A phenylalanine set in a loop, beside a proline and a second phenylalanine, gives this site its most distinctive feature. The target is a type II toxin-antitoxin system toxin of the PemK/MazF family, from Bacteroidota, and the sequence shown may be one domain of it. The binder is a helical miniprotein of 82 residues. All structures and binding effects are evaluated by computation, and none is measured.

Target sequence: MDKGSIVLTKFPFTDLSASKRRPAVIVSKVDPSNPDVIVAFISSGVSTQVSAADFVLPDNHPDFGLTGLKKSSVFKMDKLATLDKSIFSGELGNVTPAIFEQLKDKLRSALDL

Starting binder sequence: SEEEEEEAERDEMLFMAYAMLMSSPEGSEEAKEVKDLIKELKAVKDSEEFKKVKAKYERIEARFQKRIKKKLKEFLKEEEEQ

A model of the two together, with the target as the first chain:
């Protein structure tokens, strides 16, 4: 588990309908001494509300299979959270370094870098 | 339908509100604010109430994202320095 890993989140709140799970990509450094990581959430399916911080990965992308995602997805780089690694119910896959650079470009734009 | 779209949007906001709660220090003012937002999101009865709660959600969510982006800034600068 490292930057660019795609994980499933499952929150422990019992009033969330049907234990909602959401894929997310790890965007922060993974440190064994720190249980927290920062993730950006991933939405499945295409929406008409694509923001400037969104990165679309179509399911016909040559490296889509490495992600473990089921269909075309939107990496929402402005939808971040700090999460304890213990809430991840599984690791689906990862993005390539080239895709991760594109994700970082979206983050840089949002961070004024 | 508009009602179905609002319910789906409310569910998305509720998910993100729980993510914000998980990210917030226990007992903090941020955590208290997010807990209130979650209660309001669950209690929405009609479209007018939804729009008011959505506006509140957007303000809270924007502040939260600004904090996390600040935390990430050092990491991204370190990678650029190689």
């Amino acid at each position: 588990m490292d930057k660019g890993s795609i994980v499933l989140t499952k929150f422990p709140f019992t009033d969330l309908s049907a234990s909602k799970r959401r894929p997310a990509v790890i965007v922060s450094k993974v440190d064994p001494s720190n249980p927290d990581v920062i993730v950006a959430f991933i939405s499945s399916g295409v929406s008409t509300q694509v923001s400037a911080a969104d990165f679309v990965l179509p399911d016909n992308h040559p490296d889509f299979g490495l992600t473990g995602l089921k269909k075309s997805s939107v990496f929402k780089m402005d939808k971040l959270a700090t999460l304890d690694k213990s809430i991840f119910s599984g690791e689906l896959g990862n993005v390539t370094p080239a895709i991760f650079e594109q994700l970082k470009d979206k983050l840089r734009s949002a961070l004024d870098l | 339908s508009e009602e179905e779209e609002e319910e789906a949007e409310r569910d998305e906001m509720l998910f993100m509100a729980y993510a914000m709660l998980m990210s917030s220090p226990e007992g903090s003012e941020e955590a208290k604010e997010v807990k209130d937002l979650i209660k309001e999101l669950k209690a929405v009865k009609d479209s007018e109430e939804f729009k008011k709660v959505k506006a509140k959600y957007e303000r809270i969510e924007a502040r939260f994202q600004k904090r996390i982006k600040k935390k990430l800034k050092e990491f991204l600068k370190e990678e650029e320095e190689q």

Binder helix 1 lies against the target loop carrying Phe11, Pro12 and Phe13, and against target Arg22 and Phe41. Helix 3 crosses a hydrophobic surface that includes target Val27, Ile38 and Leu80, with charged residues around it. Each design makes one substitution in the parent sequence, the best sequence so far, and is compared with it.

## Design 1: Phe75Tyr

For Phe75Tyr, in helix 3, the predicted effect on binding is neutral. Binder Phe75 rests against target Ser28, whereas the tyrosine keeps no consistent contact. The added hydroxyl finds no lasting partner, and the original ring contact appears to be worth little. The starting sequence remains the parent.

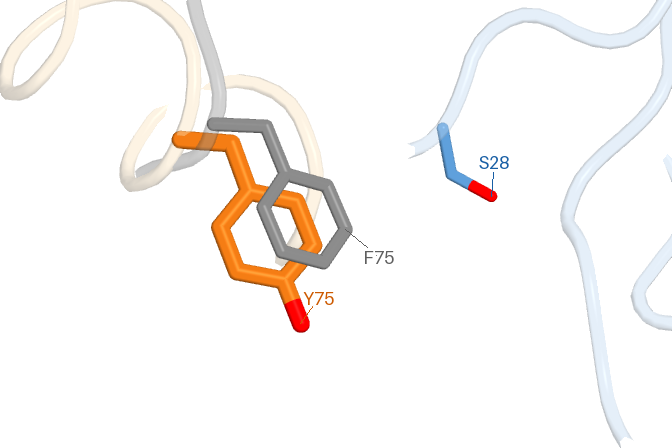
Phe75Tyr is shown with the old side chain in gray, the new one in orange and target Ser28 in blue. Each close-up shows one of several predicted models, with close polar atoms joined by dashes; some don't hold up in repeat predictions, and the text doesn't count them.

## Design 2: Phe15Asp

With Phe15Asp, in helix 1, predicted engagement of the target falls sharply. Binder Phe15 nestles against target Phe11, Arg22 and Phe41. The aspartate stays against Arg22 and forms a salt bridge with it, but reaches neither aromatic ring. Binder Glu12 loses its own bridge to Arg22, and binder Tyr18 loses its hydrogen bond to target Asp15 and its contact with target Leu16, while binder Leu72 gains target Leu107.

The likely cause is that a small, charged group, which is costly to remove from water, replaces a large ring in a mostly nonpolar setting. The new salt bridge does not compensate, and Phe15 is retained.

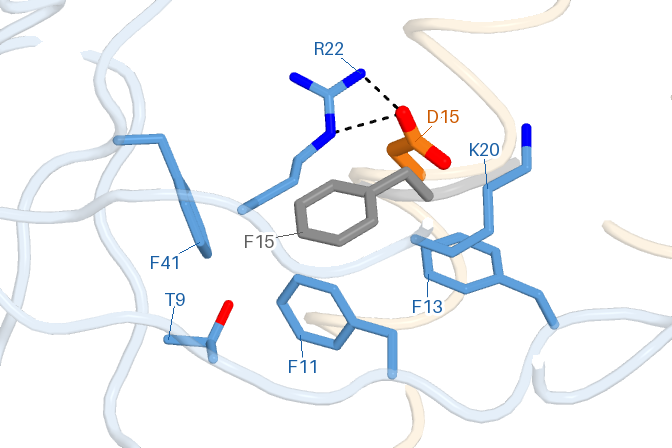
Phe15Asp is shown with target Thr9, Phe11, Phe13, Lys20, Arg22 and Phe41.

## Design 3: Asp11Glu

The predicted affinity conferred by Asp11Glu roughly equals that of the parent sequence. Binder Asp11, in helix 1, forms a salt bridge with target Lys20. Glutamate carries the same charge on a longer side chain but only grazes the lysine, which suggests that this pairing contributes little. The substitution is not kept.

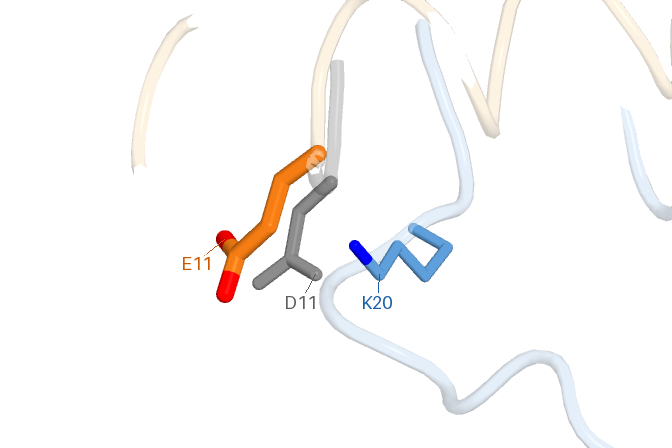
Asp11Glu is shown with target Lys20.

## Design 4: Glu80Gln

The Glu80Gln variant is predicted to bind about as strongly as the parent sequence. Near the end of helix 3, binder Glu80 pairs with target Arg108, and the uncharged glutamine has no regular partner. Salt bridges at the edge of an interface compete with water, which may explain why this one is dispensable. Glu80 stays.

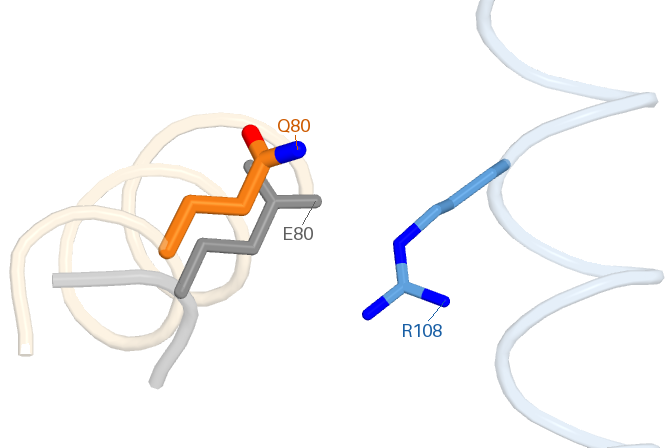
Glu80Gln is shown with target Arg108.

## Design 5: Phe64Val

Phe64Val, in helix 3, has a neutral predicted effect on binding. Binder Phe64 touches target Ala81, and the smaller valine makes no sustained contact. Further along the helix, binder Leu72 exchanges target Leu80 for Leu107, and binder Phe75 picks up target Ile38. Either the ring at position 64 adds little or these adjustments offset its loss. The parent sequence is unchanged.

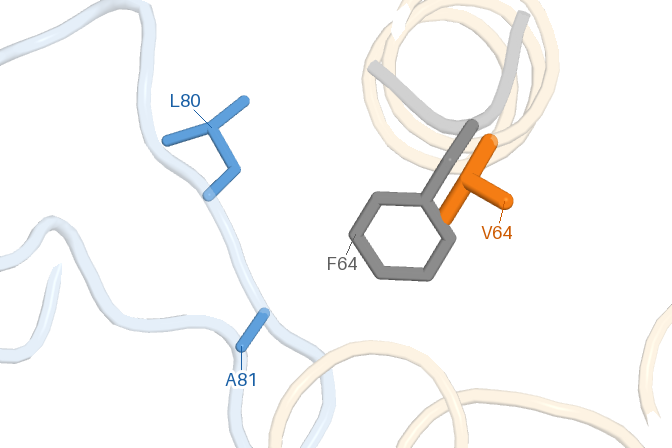
Phe64Val is shown with target Leu80 and Ala81.

## Design 6: Phe75Arg

With Phe75Arg, predicted engagement of the target intensifies. Where the phenylalanine only leans on target Ser28, the arginine hydrogen-bonds to Ser28 and to the backbone of target Asp36, and also lies against target Ile38. Its neighbors adjust as well: binder Leu72 gains target Leu107 and Leu111, and binder Glu79 gains a hydrogen bond to the backbone of target Lys29. Nonpolar contacts are lost between binder Ser23 and target Thr82, binder Ile68 and target Ile38, and binder Leu72 and target Leu80.

Arginine plausibly suits this spot because its aliphatic stem can cover Ile38 while its tip donates hydrogen bonds to nearby oxygens, a combination that neither aromatic residue achieves. This design becomes the parent sequence.

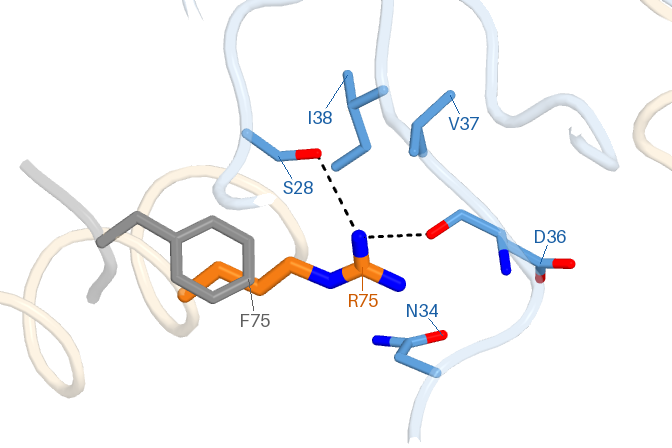
Phe75Arg is shown with target Ser28, Asn34, Asp36, Val37 and Ile38.

## Design 7: Lys71Asp

The predicted affinity conferred by Lys71Asp exceeds that of the parent sequence. In that parent, binder Lys71, one helical turn from Arg75, forms a salt bridge with target Asp36 and contacts target Ile38. The aspartate only brushes target Ile38 and Thr82. However, binder Ser23 regains its nonpolar contact with Thr82, and binder Ile68 returns to Ile38.

The direct contacts of the aspartate do not explain the gain. One possibility is that Lys71 competes with Arg75 for Asp36 and crowds Ile68, so that a short, acidic residue serves its neighbors better. Consistent with this, Arg75 forms a salt bridge with Asp36 in the new design. Asp71 joins Arg75 in the parent sequence.

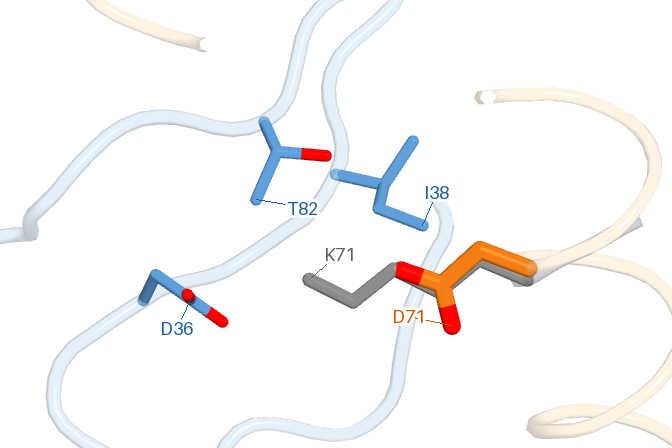
Lys71Asp is shown with target Asp36, Ile38 and Thr82.

## Design 8: Glu79Trp

The Glu79Trp variant is predicted to bind less strongly than the parent sequence. Binder Glu79, late in helix 3, forms a salt bridge with target Lys3 and lies along target Lys29, hydrogen-bonding to its backbone. Tryptophan spreads over target Lys3, Val27, Phe100 and Lys104 but makes neither polar interaction. Broader nonpolar contact apparently cannot replace a well-placed carboxylate among these lysines, and Glu79 is retained.

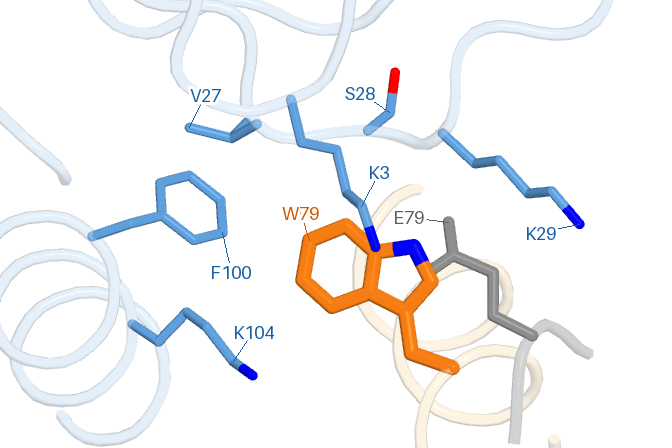
Glu79Trp is shown with target Lys3, Val27, Ser28, Lys29, Phe100 and Lys104.

## Design 9: Glu5Arg

For Glu5Arg, the predicted effect on binding is neutral. Position 5 lies near the start of binder helix 1, where neither side chain holds a contact with the target. The charge reversal is probably too remote to matter, and it is not carried forward.

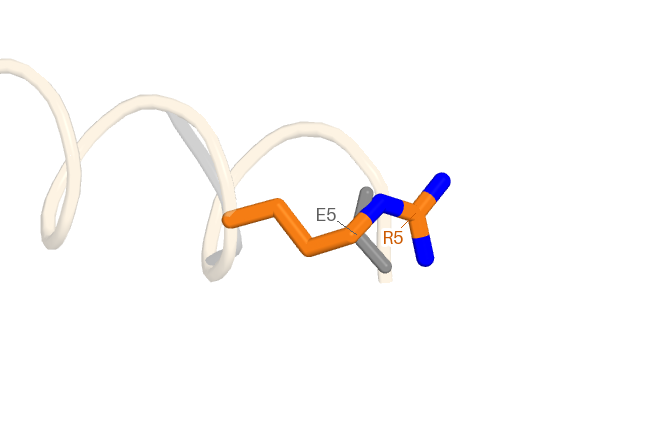
Glu5Arg is shown, with no target residue close enough to be drawn.

## Design 10: Tyr18Asn

With Tyr18Asn, predicted engagement of the target is essentially unchanged. Binder Tyr18, in helix 1, lies against target Phe11, Phe13, Asp15 and Leu16 and hydrogen-bonds to Asp15. Asparagine keeps only Phe11, and binder Leu21 also loses target Phe13. The contacts do not explain why so broad a loss is tolerated, but the contrast with Phe15Asp shows that neighboring aromatic residues need not matter equally. Tyr18 stays.

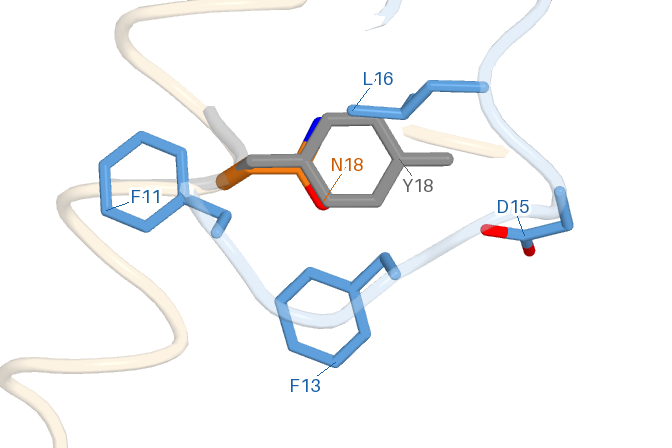
Tyr18Asn is shown with target Phe11, Phe13, Asp15 and Leu16.

## Design 11: Glu81Leu

The predicted affinity conferred by Glu81Leu is close to that of the parent sequence. At the tail of binder helix 3, neither glutamate nor leucine engages the target consistently. The added hydrophobic group seems to have no surface to cover, and the parent sequence stands.

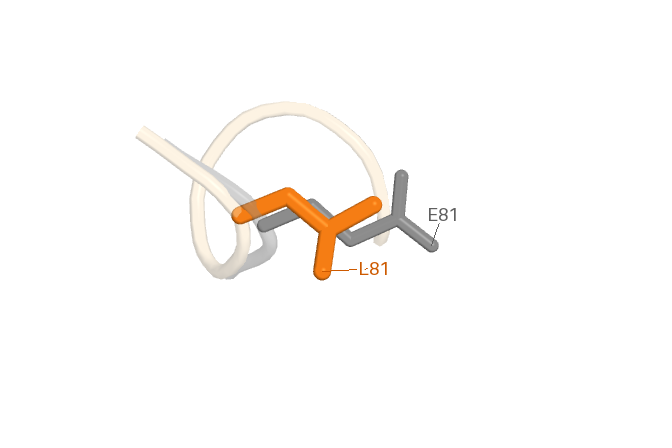
Glu81Leu is shown, with no target residue near enough to appear.

## Design 12: Ile68Val

The Ile68Val variant is expected to bind about as strongly as the parent sequence. Binder Ile68, in helix 3, sits against target Ile38 and Leu80. Valine keeps both and adds target Ala81, while binder Ser23 loses its nonpolar contact with target Thr82. A slightly smaller branched hydrocarbon appears to cover this patch adequately, but it brings no gain and Ile68 stays.

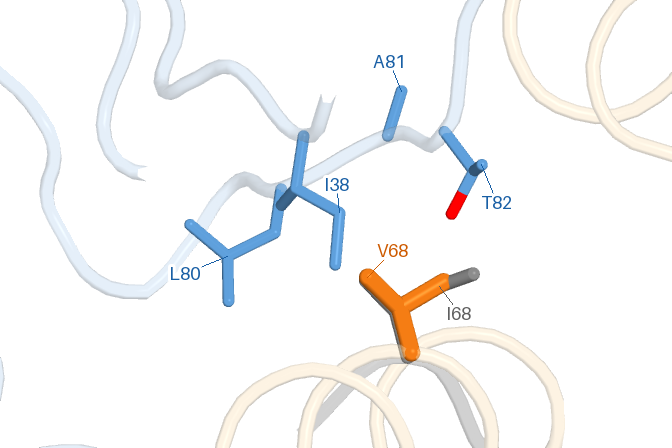
Ile68Val is shown with target Ile38, Leu80, Ala81 and Thr82.

## Design 13: Ile68Asn

For Ile68Asn, the predicted effect on binding is unfavorable. Asparagine stays against target Leu80 and adds hydrogen bonds to its backbone and to target Thr82, but gives up target Ile38. Binder Ser23 loses its hold on Thr82, including the backbone hydrogen bond. Elsewhere, binder Met16 gains a contact with target Lys79, and binder Arg75 a hydrogen bond to the backbone of target Asp36.

Since valine is tolerated, polarity is a likelier cause than size. The amide leaves Ile38 less covered and may displace Ser23 from Thr82, so its hydrogen bonds come at a cost. Ile68 is retained.

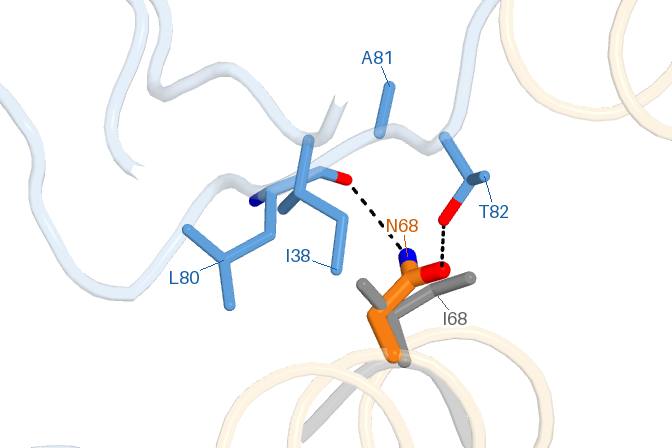
Ile68Asn is shown with target Ile38, Leu80, Ala81 and Thr82.

## Design 14: Lys42Leu

With Lys42Leu, predicted engagement of the target stays about level. Binder Lys42 reaches from helix 2 to form a salt bridge with target Asp15, and leucine makes no lasting contact. This charge pair on a target loop appears to add little. The substitution is not kept.

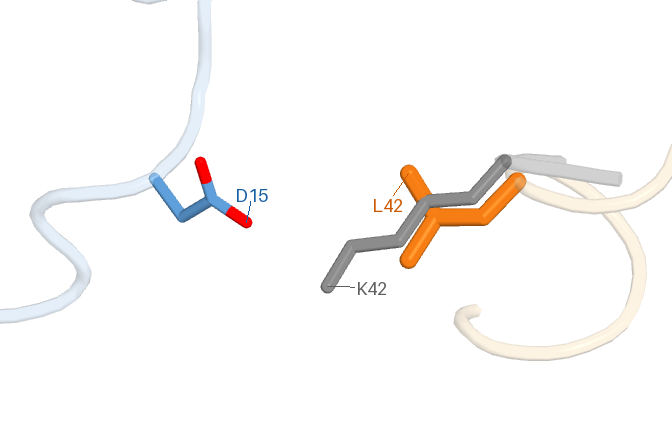
Lys42Leu is shown with target Asp15.

## Design 15: Asp11Trp

The predicted affinity conferred by Asp11Trp approximately matches that of the parent sequence. The salt bridge from binder Asp11 to target Lys20 gives way to a nonpolar contact between the tryptophan and target Leu16. Together with Asp11Glu, this suggests a permissive position where neither interaction is decisive. Asp11 stays.

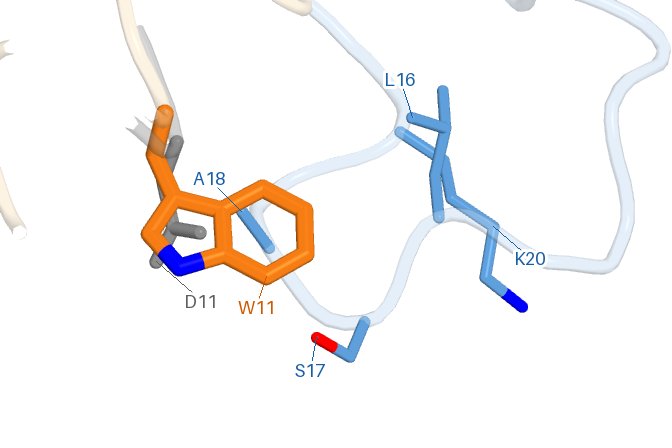
Asp11Trp is shown with target Leu16, Ser17, Ala18 and Lys20.

## Design 16: Glu79Lys

The Glu79Lys variant is predicted to bind more weakly than the parent sequence. The glutamate's salt bridge to target Lys3 and its contacts with target Lys29 disappear, and the new lysine finds no stable partner. Binder Tyr18 also loses target Phe11. Repulsion from the target's lysines may contribute, but the uncharged tryptophan also fares worse, so loss of the carboxylate is the simpler explanation. Glu79 is retained.

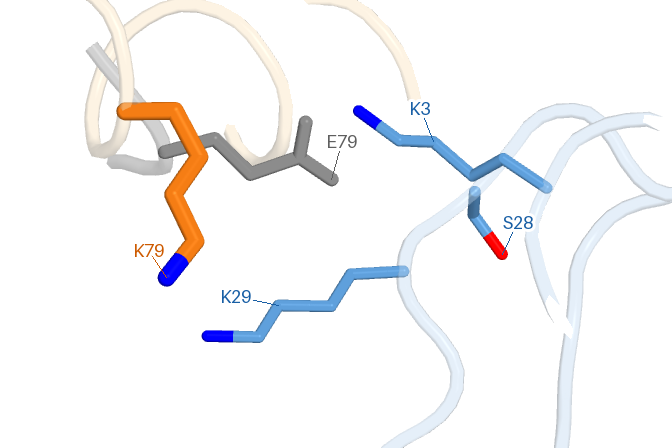
Glu79Lys is shown with target Lys3, Ser28 and Lys29.

## Design 17: Glu79Val

For Glu79Val, the predicted effect on binding is unfavorable. The short, nonpolar valine can reproduce neither the salt bridge to target Lys3 nor the hydrogen bond to the backbone of target Lys29, and it settles on nothing else. Bulky, positive and small replacements all fall short, which points to the glutamate's polar interactions as what matters here. The parent sequence is unchanged.

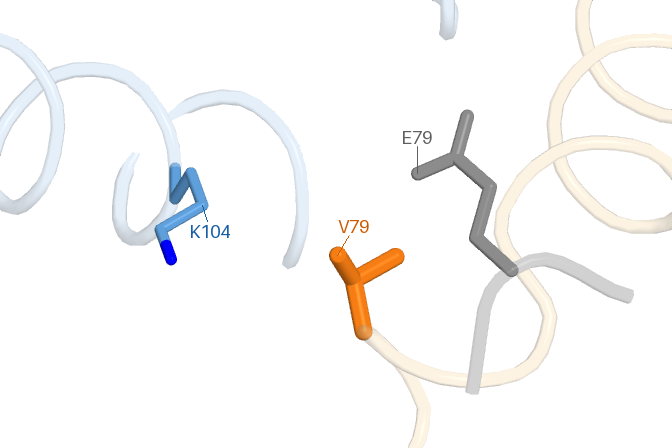
Glu79Val is shown with target Lys104, with the old binder laid onto the new pose.

## Design 18: Glu12Gln

With Glu12Gln, predicted engagement of the target remains much the same. Binder Glu12, in helix 1, forms a salt bridge with target Arg22, whereas glutamine has no persistent contact. The same bridge is lost in Phe15Asp, so this result supports attributing that decline mainly to the change at position 15 itself. Glu12 stays.

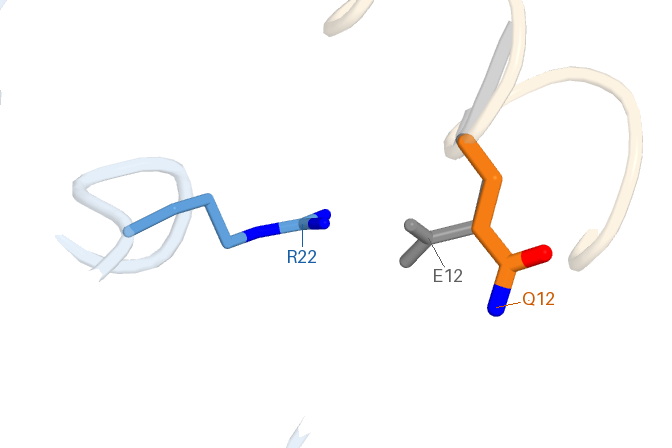
Glu12Gln is shown with target Arg22.

## Design 19: Met16Leu

The predicted affinity conferred by Met16Leu is on a par with that of the parent sequence. At this helix 1 position, methionine and leucine both rest against target Phe41. Similar size and hydrophobicity probably make them interchangeable, and the substitution is not carried forward.

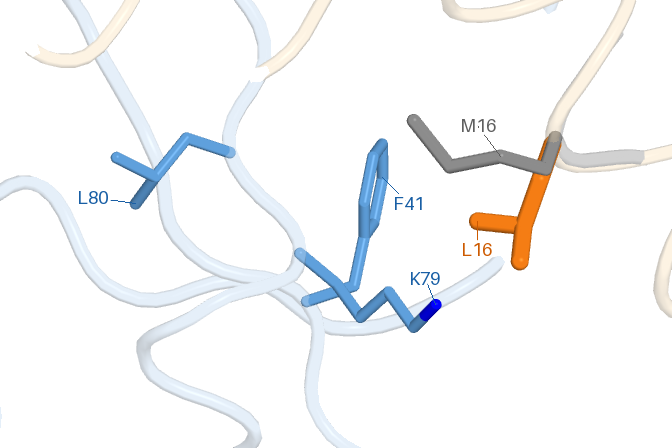
Met16Leu is shown with target Phe41, Lys79 and Leu80.

## What the predictions favor

The best design overall is Design 7, which combines Phe75Arg and Lys71Asp. It is predicted to bind far better than the starting sequence, and its interface is modelled with confidence.

Final binder sequence: SEEEEEEAERDEMLFMAYAMLMSSPEGSEEAKEVKDLIKELKAVKDSEEFKKVKAKYERIEARFQKRIKKDLKERLKEEEEQ

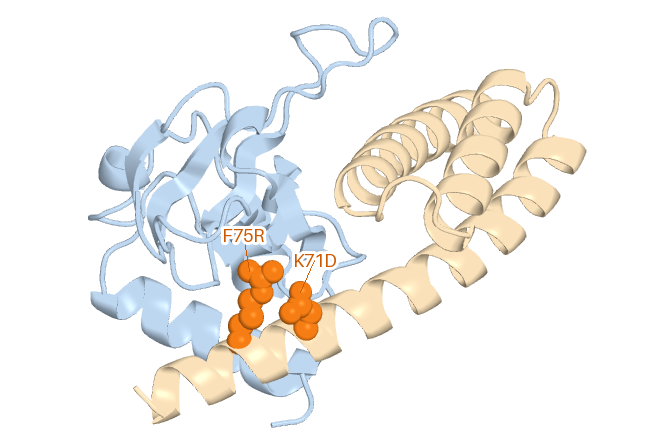
The final complex is shown with the target in pale blue, the binder in pale orange and the side chains that differ from the start as orange spheres.

The predictions favor nonpolar anchors on both main binding helices. On helix 1, binder Phe15 supplies a large ring against target Phe11, Arg22 and Phe41. On helix 3, binder position 68 suits isoleucine or valine against target Ile38 and Leu80. Binder Ala19, Met22 and Leu72 extend the nonpolar surface, although they are not tested by substitution.

Polar groups are favored at specific places late in helix 3. Binder position 75 does best with arginine, which reaches target Asp36 while covering Ile38, and in its presence position 71 does better with aspartate than with lysine. Position 79 calls for glutamate, facing target Lys3 and the backbone of Lys29. By contrast, the salt bridges from binder positions 11, 12, 42 and 80 can each be removed with little predicted effect, as can the rings at 18 and 64.

The changes to avoid are a small charged residue at binder position 15, a polar amide at 68, and a hydrophobic or positive residue at 79. New salt bridges or hydrogen bonds are not predicted to repay the loss of either nonpolar anchor.